# A nanobody against a bacterial HMA domain-containing protein

We start with a nanobody of 113 residues, modelled with its CDR loops and part of its framework against the strands of a bacterial HMA domain-containing protein.

The target: MAEFEFWVNGMTCEHCERAVTAELTALPTVLGAHVDAVSGRVLITTSARVDRADVERAVEEAGYAVSSWPSLSQND

The starting nanobody: QVQLQESGGGLVQPGGSLRLSCAASGTTLGNSLIGWYRQAPGKERELVASIFDNGLIAYAESVEGRFTISRDNVKNTLYLQMNSLKPEDTAMYYCRDRISNSWGQGTQVTVSS

Backbone model:
């Protein structure tokens, strides 16, 4: 089981959060997601390693873009 | 300021049960992403179970079917019911609020005959 943190540009409301959450949880390995539209922060938990490109594609399907991924030395 | 305090650890025989508690203040658990982690000596800390703010629950494969995470929003307390305990479950158990990156101090679980 793995945990990931990343940031997304362009979210402004609760509808944005639900759209991003829906696309992320549609990925077969994603067990859950927390999306904060105000900060752009996204937290996911996965059953296996996930390709960052798949996550980025899911966010793009929701209408937004991943802005950054933290290094391994940021946050746990 | 988020504060978390674990309790309920102890020494138990293989096959036994324990219930861990995590009392929280400075956050509302119903609006947070909170979970249980464990660290055995010489190993990396690993996620055991979590509850998302939308109610979805995730378990590590090694504990699924044996452990149950739950929360009591009135008491603002997170629980981990551990059944069918194995020596491999021996570890320091921590609760964590992932949104604030706050950790408890941990409670030791030792499974030994």
């Amino acid at each position: 089981m793995a945990e990931f943190e990343f940031w997304v540009n362009g979210m402004t409301c609760e509808h944005c959060e639900r759209a991003v959450t829906a696309e992320l949880t549609a990925l077969p390995t994603v067990l859950g997601a927390h999306v904060d539209a105000v900060s752009g922060r996204v937290l996911i938990t996965t059953s296996a390693r996930v390709d960052r490109a798949d996550v980025e594609r899911a966010v793009e399907e929701a209408g937004y873009a991943v802005s950054s991924w933290p290094s391994l030395s940021q946050n746990d | 300021q988020v504060q978390l305090q674990e309790s309920g650890g102890g020494l138990v025989q293989p096959g036994g049960s324990l219930r861990l508690s995590c009392a929280a203040s400075g956050t509302t658990l119903g609006n947070s992403l909170i979970g249980w982690y464990r660290q055995a000596p010489g190993k990396e800390r690993e996620l055991v179970a979590s509850i998302f703010d939308n109610g979805l629950i995730a378990y590590a494969e090694s504990v699924e079917g044996r452990f149950t995470i739950s929360r009591d929003n009135v008491k603002n307390t997170l629980y981990l019911q551990m059944n069918s305990l194995k020596p491999e479950d021996t570890a320091m158990y921590y609760c964590r609020d992932r949104i604030s990156n706050s950790w408890g101090q941990g409670t030791q679980v030792t499974v030994s005959s």

Numbering runs sequentially along each chain, without an antibody scheme. All the structures and binding effects we discuss come from calculation, not experiment.

Let's look at how it sits. In the nanobody's CDR3, Arg96 and Arg98 form salt bridges with the target's Glu3. Arg98 also packs against target Leu43 and hydrogen-bonds to Thr45 and the backbone of Phe4, Arg41 and Ile44. Its neighbour Ile99 rests on target His34 and makes a backbone hydrogen bond to Arg41.

In CDR2, Phe52 covers the target's Gly32, Ala33 and Thr45, Asp53 hydrogen-bonds to His34, and Ala58 meets Leu31. CDR1's Leu33 touches target Leu43, while framework Tyr37 and Leu47 gather around target Glu3.

Every replacement is in the nanobody, and each mutant is built from and compared with the incumbent, the best design so far.

## Phenylalanine 52 to serine, arginine 96 to threonine, arginine 98 to histidine

This mutant is predicted to weaken binding sharply. It has no reliable pose, so we reason from what is removed: the ring over target Gly32 and both arginines pairing with target Glu3. Threonine and a mostly neutral histidine are unlikely to replace that charge. We keep the starting design.

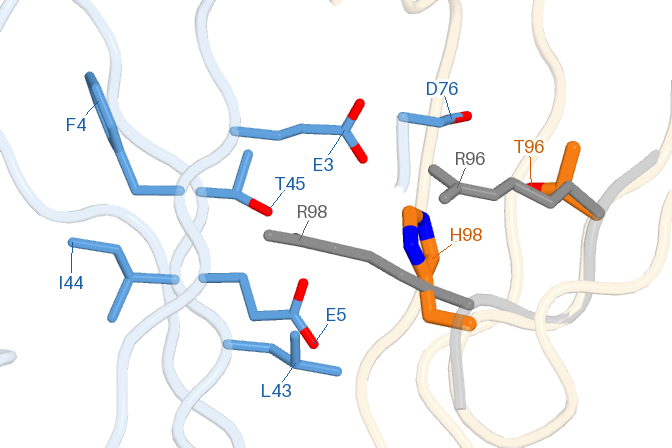
Arginine 98 to histidine and arginine 96 to threonine, laid onto the earlier pose near target Glu3, Leu43 and Thr45, with old side chains gray, new ones orange and target residues blue. Throughout, dashed lines are the polar contacts of just the one model drawn; some don't hold up in repeat predictions, and the text doesn't count them.

## Phenylalanine 52 to serine, isoleucine 99 to leucine

Here too, predicted binding is greatly impaired, and the nanobody cannot be placed with confidence. Both arginines remain, so they evidently don't suffice. Serine offers less surface to target Gly32 and Thr45, and leucine shifts the branch point next to target His34. Either could matter.

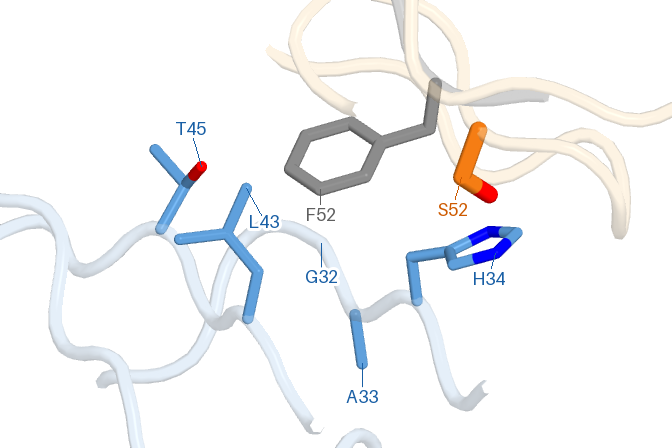
Phenylalanine 52 to serine, beside target Gly32, Ala33 and Thr45.

## Aspartate 53 to glycine, asparagine 54 to serine

This pair is predicted to leave binding about the same. Asp53's hydrogen bond to target His34 disappears, as does Asn54's faint touch on target Ala33, and neither newcomer makes a lasting contact. That bond looks dispensable, perhaps because water can substitute. The incumbent stays.

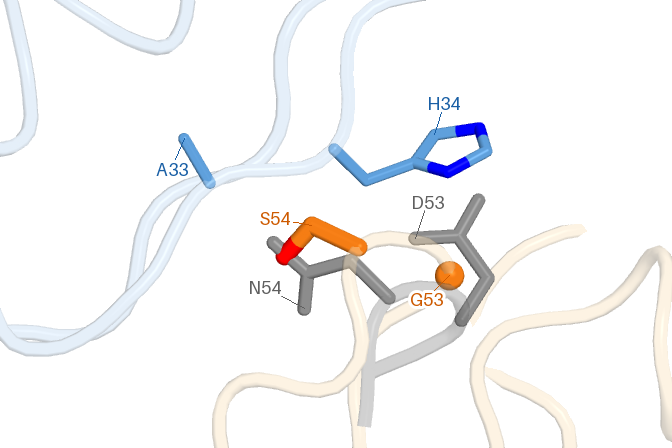
Aspartate 53 to glycine and asparagine 54 to serine, near target Ala33 and His34.

## Arginine 96 to asparagine, isoleucine 99 to histidine, asparagine 101 to tryptophan

Together these are predicted to impair binding severely, leaving no trustworthy pose. We remove a charge facing target Glu3, put a polar ring where isoleucine packs on target His34, and add bulk at a position with no stable contact. We can't separate their effects.

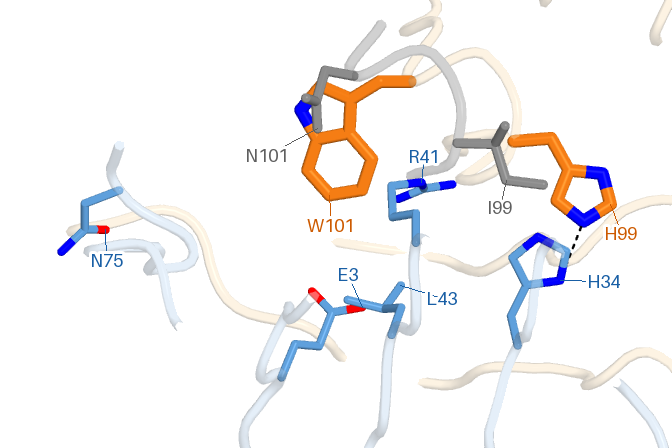
Isoleucine 99 to histidine and asparagine 101 to tryptophan, with target Glu3, His34 and Arg41.

## Phenylalanine 52 to tyrosine, arginine 96 to tyrosine, arginine 98 to methionine

The prediction is much weaker binding, without a settled pose. Methionine has length, but lacks the guanidinium group that lets Arg98 combine a salt bridge with hydrogen bonding. With Arg96 also gone, target Glu3 loses its charged partners, which may outweigh the hydroxyl added at 52.

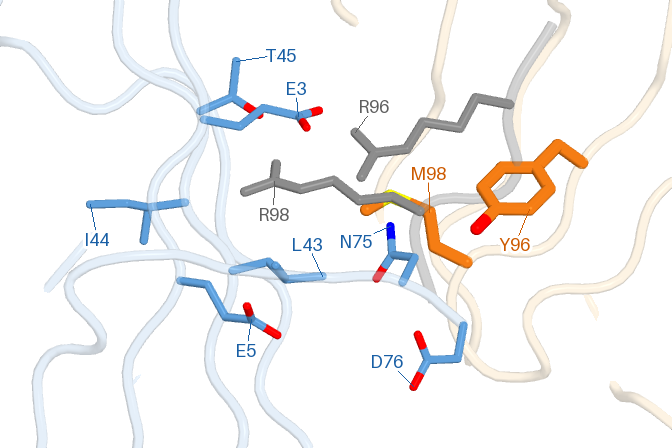
Arginine 98 to methionine and arginine 96 to tyrosine, near target Glu3, Leu43 and Thr45.

## Leucine 33 to phenylalanine, leucine 56 to arginine

This mutant is predicted to strengthen binding, and becomes the incumbent. Where Leu33 reaches only target Leu43, Phe33 also covers target Gly32, Ala33 and His34. Glycine has no side chain, so a flat ring can lie close to the strand. The nanobody's Phe52 trades target Ala33 for Leu31, while Arg56, like the leucine before it, only grazes the target. The ring is the likelier contributor, though we haven't seen it alone.

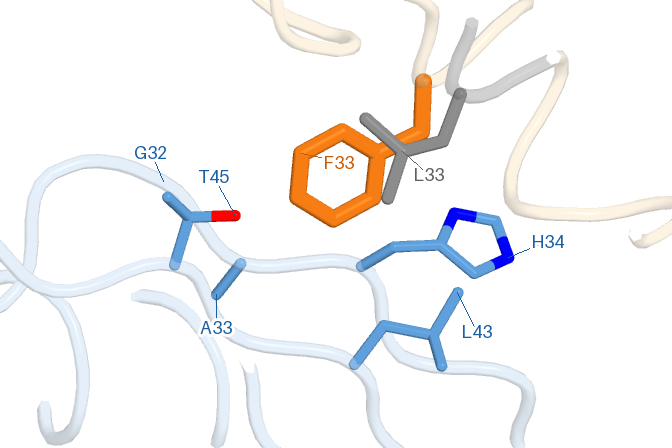
Leucine 33 to phenylalanine, with target Gly32, Ala33, His34 and Leu43.

## Phenylalanine 52 to isoleucine, arginine 56 to tyrosine

Predicted binding hardly moves, so the incumbent stands. Ile52 retains the packing on target Leu31, Gly32 and Thr45, and Tyr56 now packs against Leu31 too. Meanwhile Asp53 lets go of target His34, and Arg96 loses its salt bridge to target Glu3. Gains and losses may cancel, but neither that bridge nor a ring at 52 seems essential.

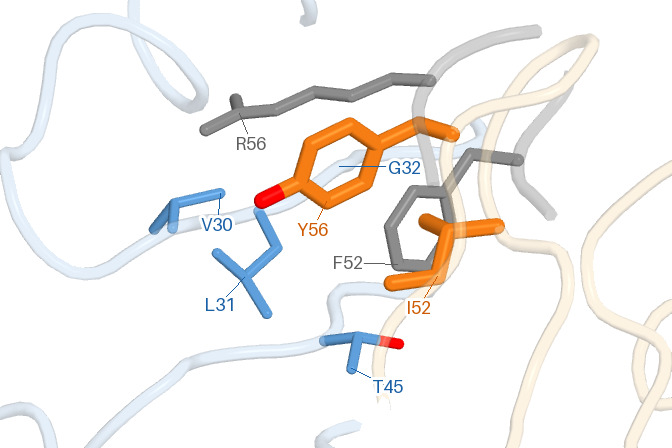
Phenylalanine 52 to isoleucine and arginine 56 to tyrosine, beside target Leu31, Gly32 and Thr45.

## Phenylalanine 52 to threonine, isoleucine 99 to glutamine

These replacements are predicted to weaken binding greatly, and no dependable pose emerges. Both put polar groups where hydrophobic ones sit, against target Leu31 and Gly32 in one case and His34 in the other. Burying such groups is costly unless they find hydrogen-bond partners, which is one possible explanation.

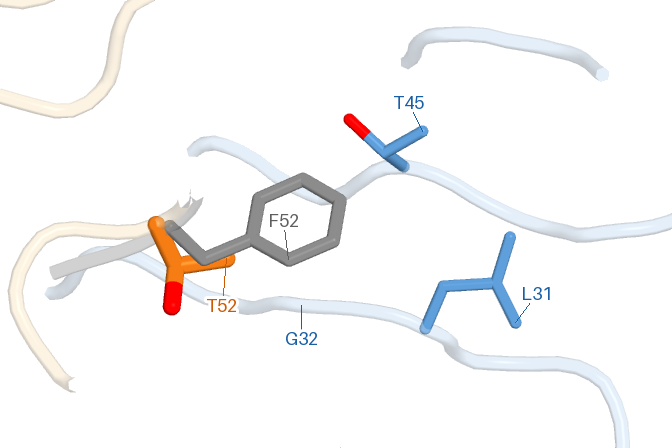
Phenylalanine 52 to threonine, laid onto the earlier pose by target Leu31, Gly32 and Thr45.

## Phenylalanine 52 to tyrosine, arginine 98 to lysine

Conservative as they look, these are predicted to impair binding heavily, with the pose left uncertain. Lysine keeps the charge for target Glu3, but its amine probably can't span the target's Phe4, Ile44 and Thr45 as arginine does. Tyrosine's hydroxyl may also be responsible.

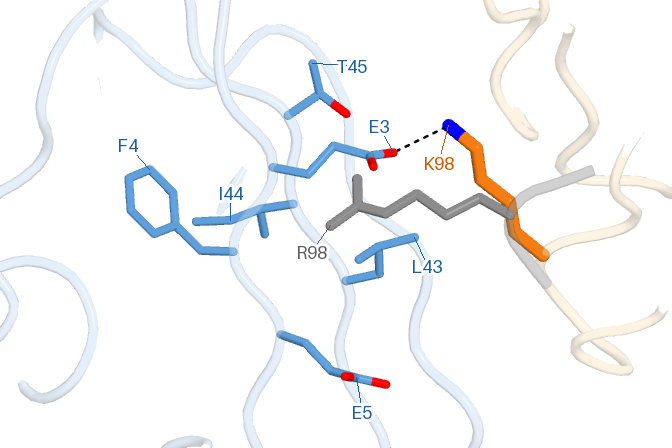
Arginine 98 to lysine, among target Glu3, Phe4, Ile44 and Thr45.

## Phenylalanine 33 to tyrosine, aspartate 53 to leucine, arginine 96 to lysine

We get far weaker predicted binding and no convincing pose. The incumbent has already given up little, in other mutants, on losing Asp53's bond or Arg96's bridge. Suspicion therefore falls on the new groups, perhaps a hydroxyl crowding target Gly32 and Leu43, or leucine crowding target His34.

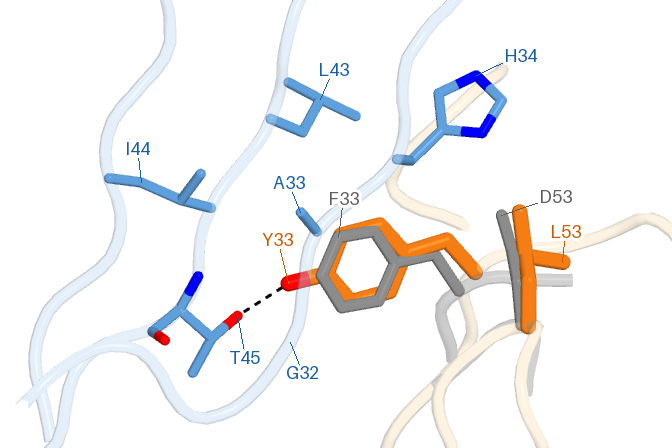
Phenylalanine 33 to tyrosine and aspartate 53 to leucine, near target Gly32, His34 and Leu43.

## Phenylalanine 33 to tryptophan, arginine 98 to histidine, isoleucine 99 to histidine

This trio is predicted to weaken binding drastically, and its placement is unresolved. All three original residues touch the target's Leu43 or His34. Tryptophan may be too large there, while histidine at 98 lacks arginine's reach toward target Glu3.

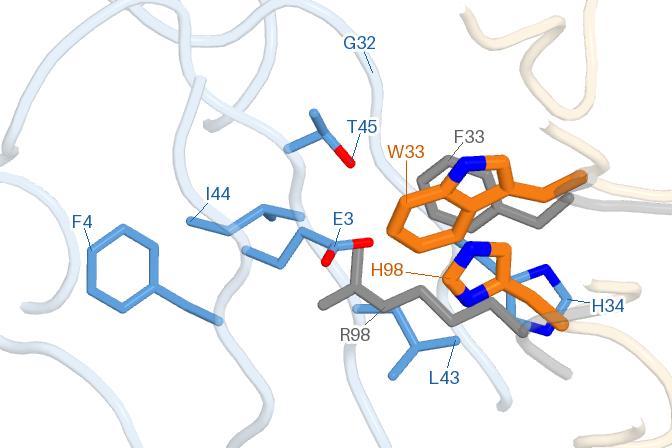
Phenylalanine 33 to tryptophan and arginine 98 to histidine, laid onto the earlier pose near target Glu3, His34 and Leu43.

## Alanine 58 to valine, arginine 98 to proline, isoleucine 99 to glutamine

A large impairment of binding is predicted, with no firm pose to inspect. Proline removes Arg98's polar side chain and constrains the loop just where its backbone bonds to target Arg41. With such disruption, we learn little about valine against target Leu31.

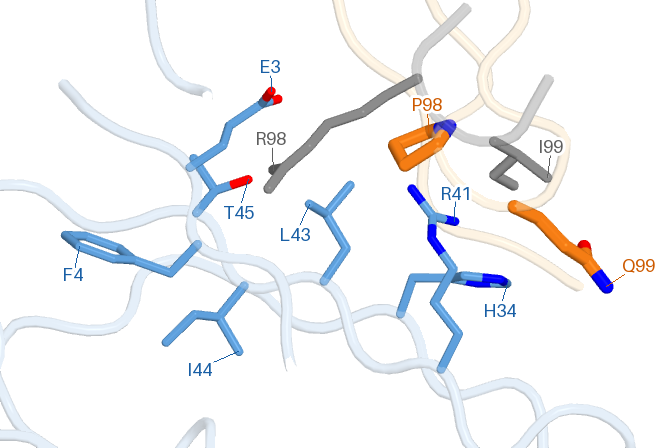
Arginine 98 to proline and isoleucine 99 to glutamine, with target Glu3, His34 and Arg41.

## Phenylalanine 33 to proline, arginine 98 to alanine, isoleucine 99 to valine

Binding is predicted to weaken steeply, and the pose is again in doubt. All three side chains shrink. Losing both the ring and the arginine around target Leu43 plausibly hollows out the interface, masking whatever valine does beside target His34.

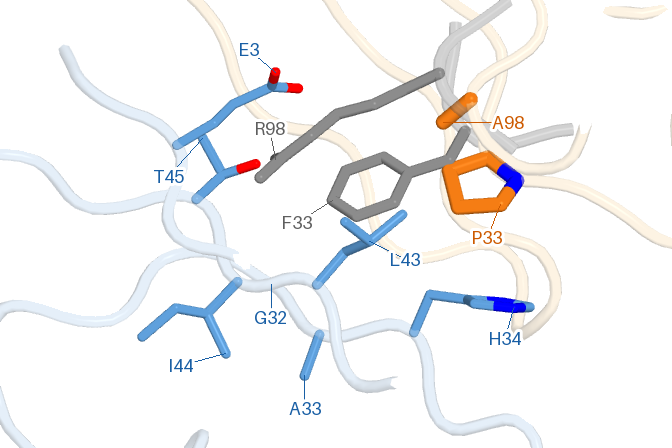
Arginine 98 to alanine and phenylalanine 33 to proline, near target Glu3, Gly32 and Leu43.

## Phenylalanine 33 to tyrosine, phenylalanine 52 to tyrosine, tyrosine 59 to leucine

Even with CDR3 intact, this mutant is predicted to impair binding badly and yields no credible pose. Tyr59 only brushes target Met1, so I suspect the hydroxyls added to the rings over target Gly32, although position 59 could also support CDR2's shape.

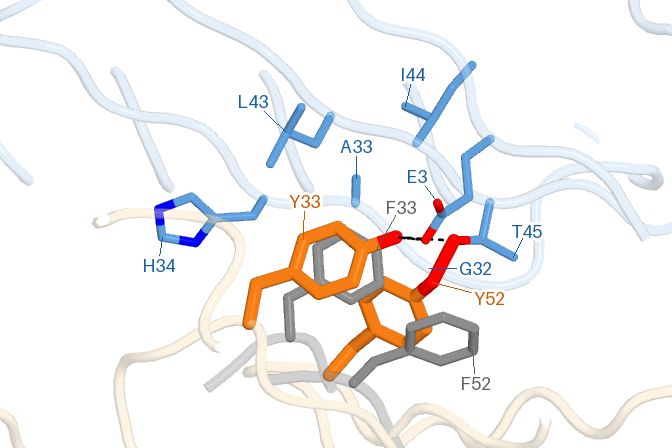
Phenylalanines 33 and 52 to tyrosine, beside target Gly32, Leu43 and Thr45.

## Phenylalanine 52 to aspartate, isoleucine 57 to glutamine, isoleucine 99 to valine

This combination is predicted to improve binding, giving us a new incumbent. Asp52 gives up packing on target Leu31 and Thr45, but keeps Gly32 and hydrogen-bonds to the backbone of Ala33. A polar residue can apparently work here when it finds a partner.

Val99 preserves isoleucine's contacts with target His34 and Arg41, and shares its branching next to the backbone. Gln57 newly skims target Leu31, and Arg56 now packs on Thr25 in a target helix. No single replacement can claim the gain.

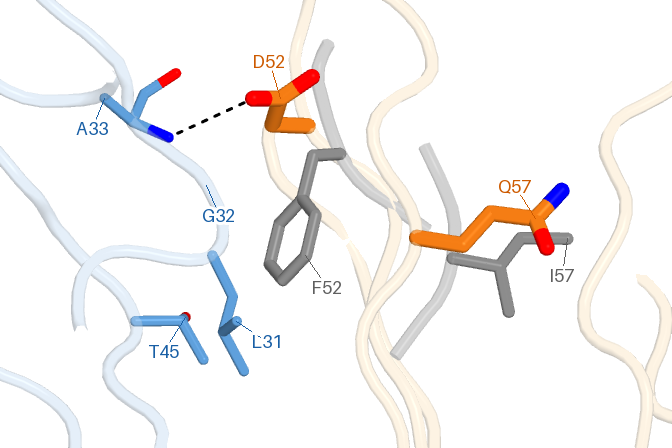
Phenylalanine 52 to aspartate and isoleucine 57 to glutamine, with target Leu31, Gly32 and Ala33.

## Phenylalanine 33 to proline, serine 50 to histidine

The pair is predicted to weaken binding substantially, and this time we have a pose to read. The incumbent's Phe33 spans the target's Gly32 to His34 and Leu43 to Thr45; proline retains only His34. His50 packs against and hydrogen-bonds to target Thr45, which serine scarcely reaches, but apparently cannot make up for the ring.

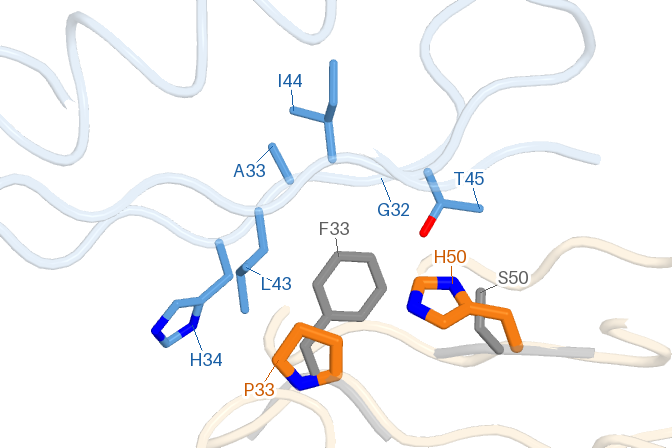
Phenylalanine 33 to proline and serine 50 to histidine, with target Gly32, His34, Leu43 and Thr45.

## Glycine 30 to lysine, isoleucine 34 to leucine, aspartate 53 to glycine

These are predicted to strengthen binding, and we carry them forward. The contacts don't explain why. Nanobody positions 30 and 34 make no stable contact before or after, and Gly53 gives up aspartate's interactions with target His34. A change in loop shape is possible, but that is a guess.

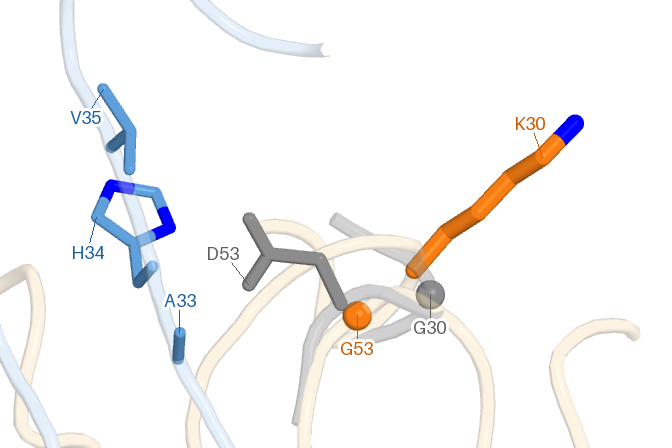
Aspartate 53 to glycine and glycine 30 to lysine, near target Ala33, His34 and Val35.

## What this target wants

That last mutant is our best design: QVQLQESGGGLVQPGGSLRLSCAASGTTLKNSFLGWYRQAPGKERELVASIDGNGRQAYAESVEGRFTISRDNVKNTLYLQMNSLKPEDTAMYYCRDRVSNSWGQGTQVTVSS

It carries Lys30, Phe33, Leu34, Asp52, Gly53, Arg56, Gln57 and Val99, and is predicted to bind far more strongly than the start, with moderate confidence in the modelled interface.

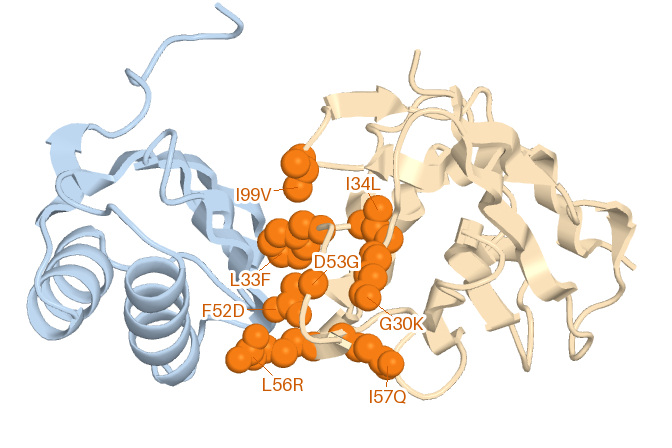
The final complex, with the target pale blue, the nanobody pale orange and side chains that differ from the start as orange spheres.

So what do the predictions favor? First, arginine at nanobody position 98, pairing with target Glu3 and hydrogen-bonding to its strands, with Tyr37, Leu47 and Arg96 also meeting that glutamate. Second, phenylalanine at 33, lying across target Gly32 and Leu43. Third, a hydrophobic residue branched near the backbone at 99, valine or isoleucine, against target His34.

Position 52 accepts packing by phenylalanine or isoleucine, or an aspartate bonding to the backbone of target Ala33. Position 53 needs no side chain, while Arg56 and Ala58 add peripheral packing on target Thr25 and Leu31.

The predictions discourage replacing Arg98, even with lysine, putting proline, tyrosine or tryptophan at 33, and using serine, threonine or tyrosine at 52. Each was tried only alongside other replacements, so these warnings remain inferences.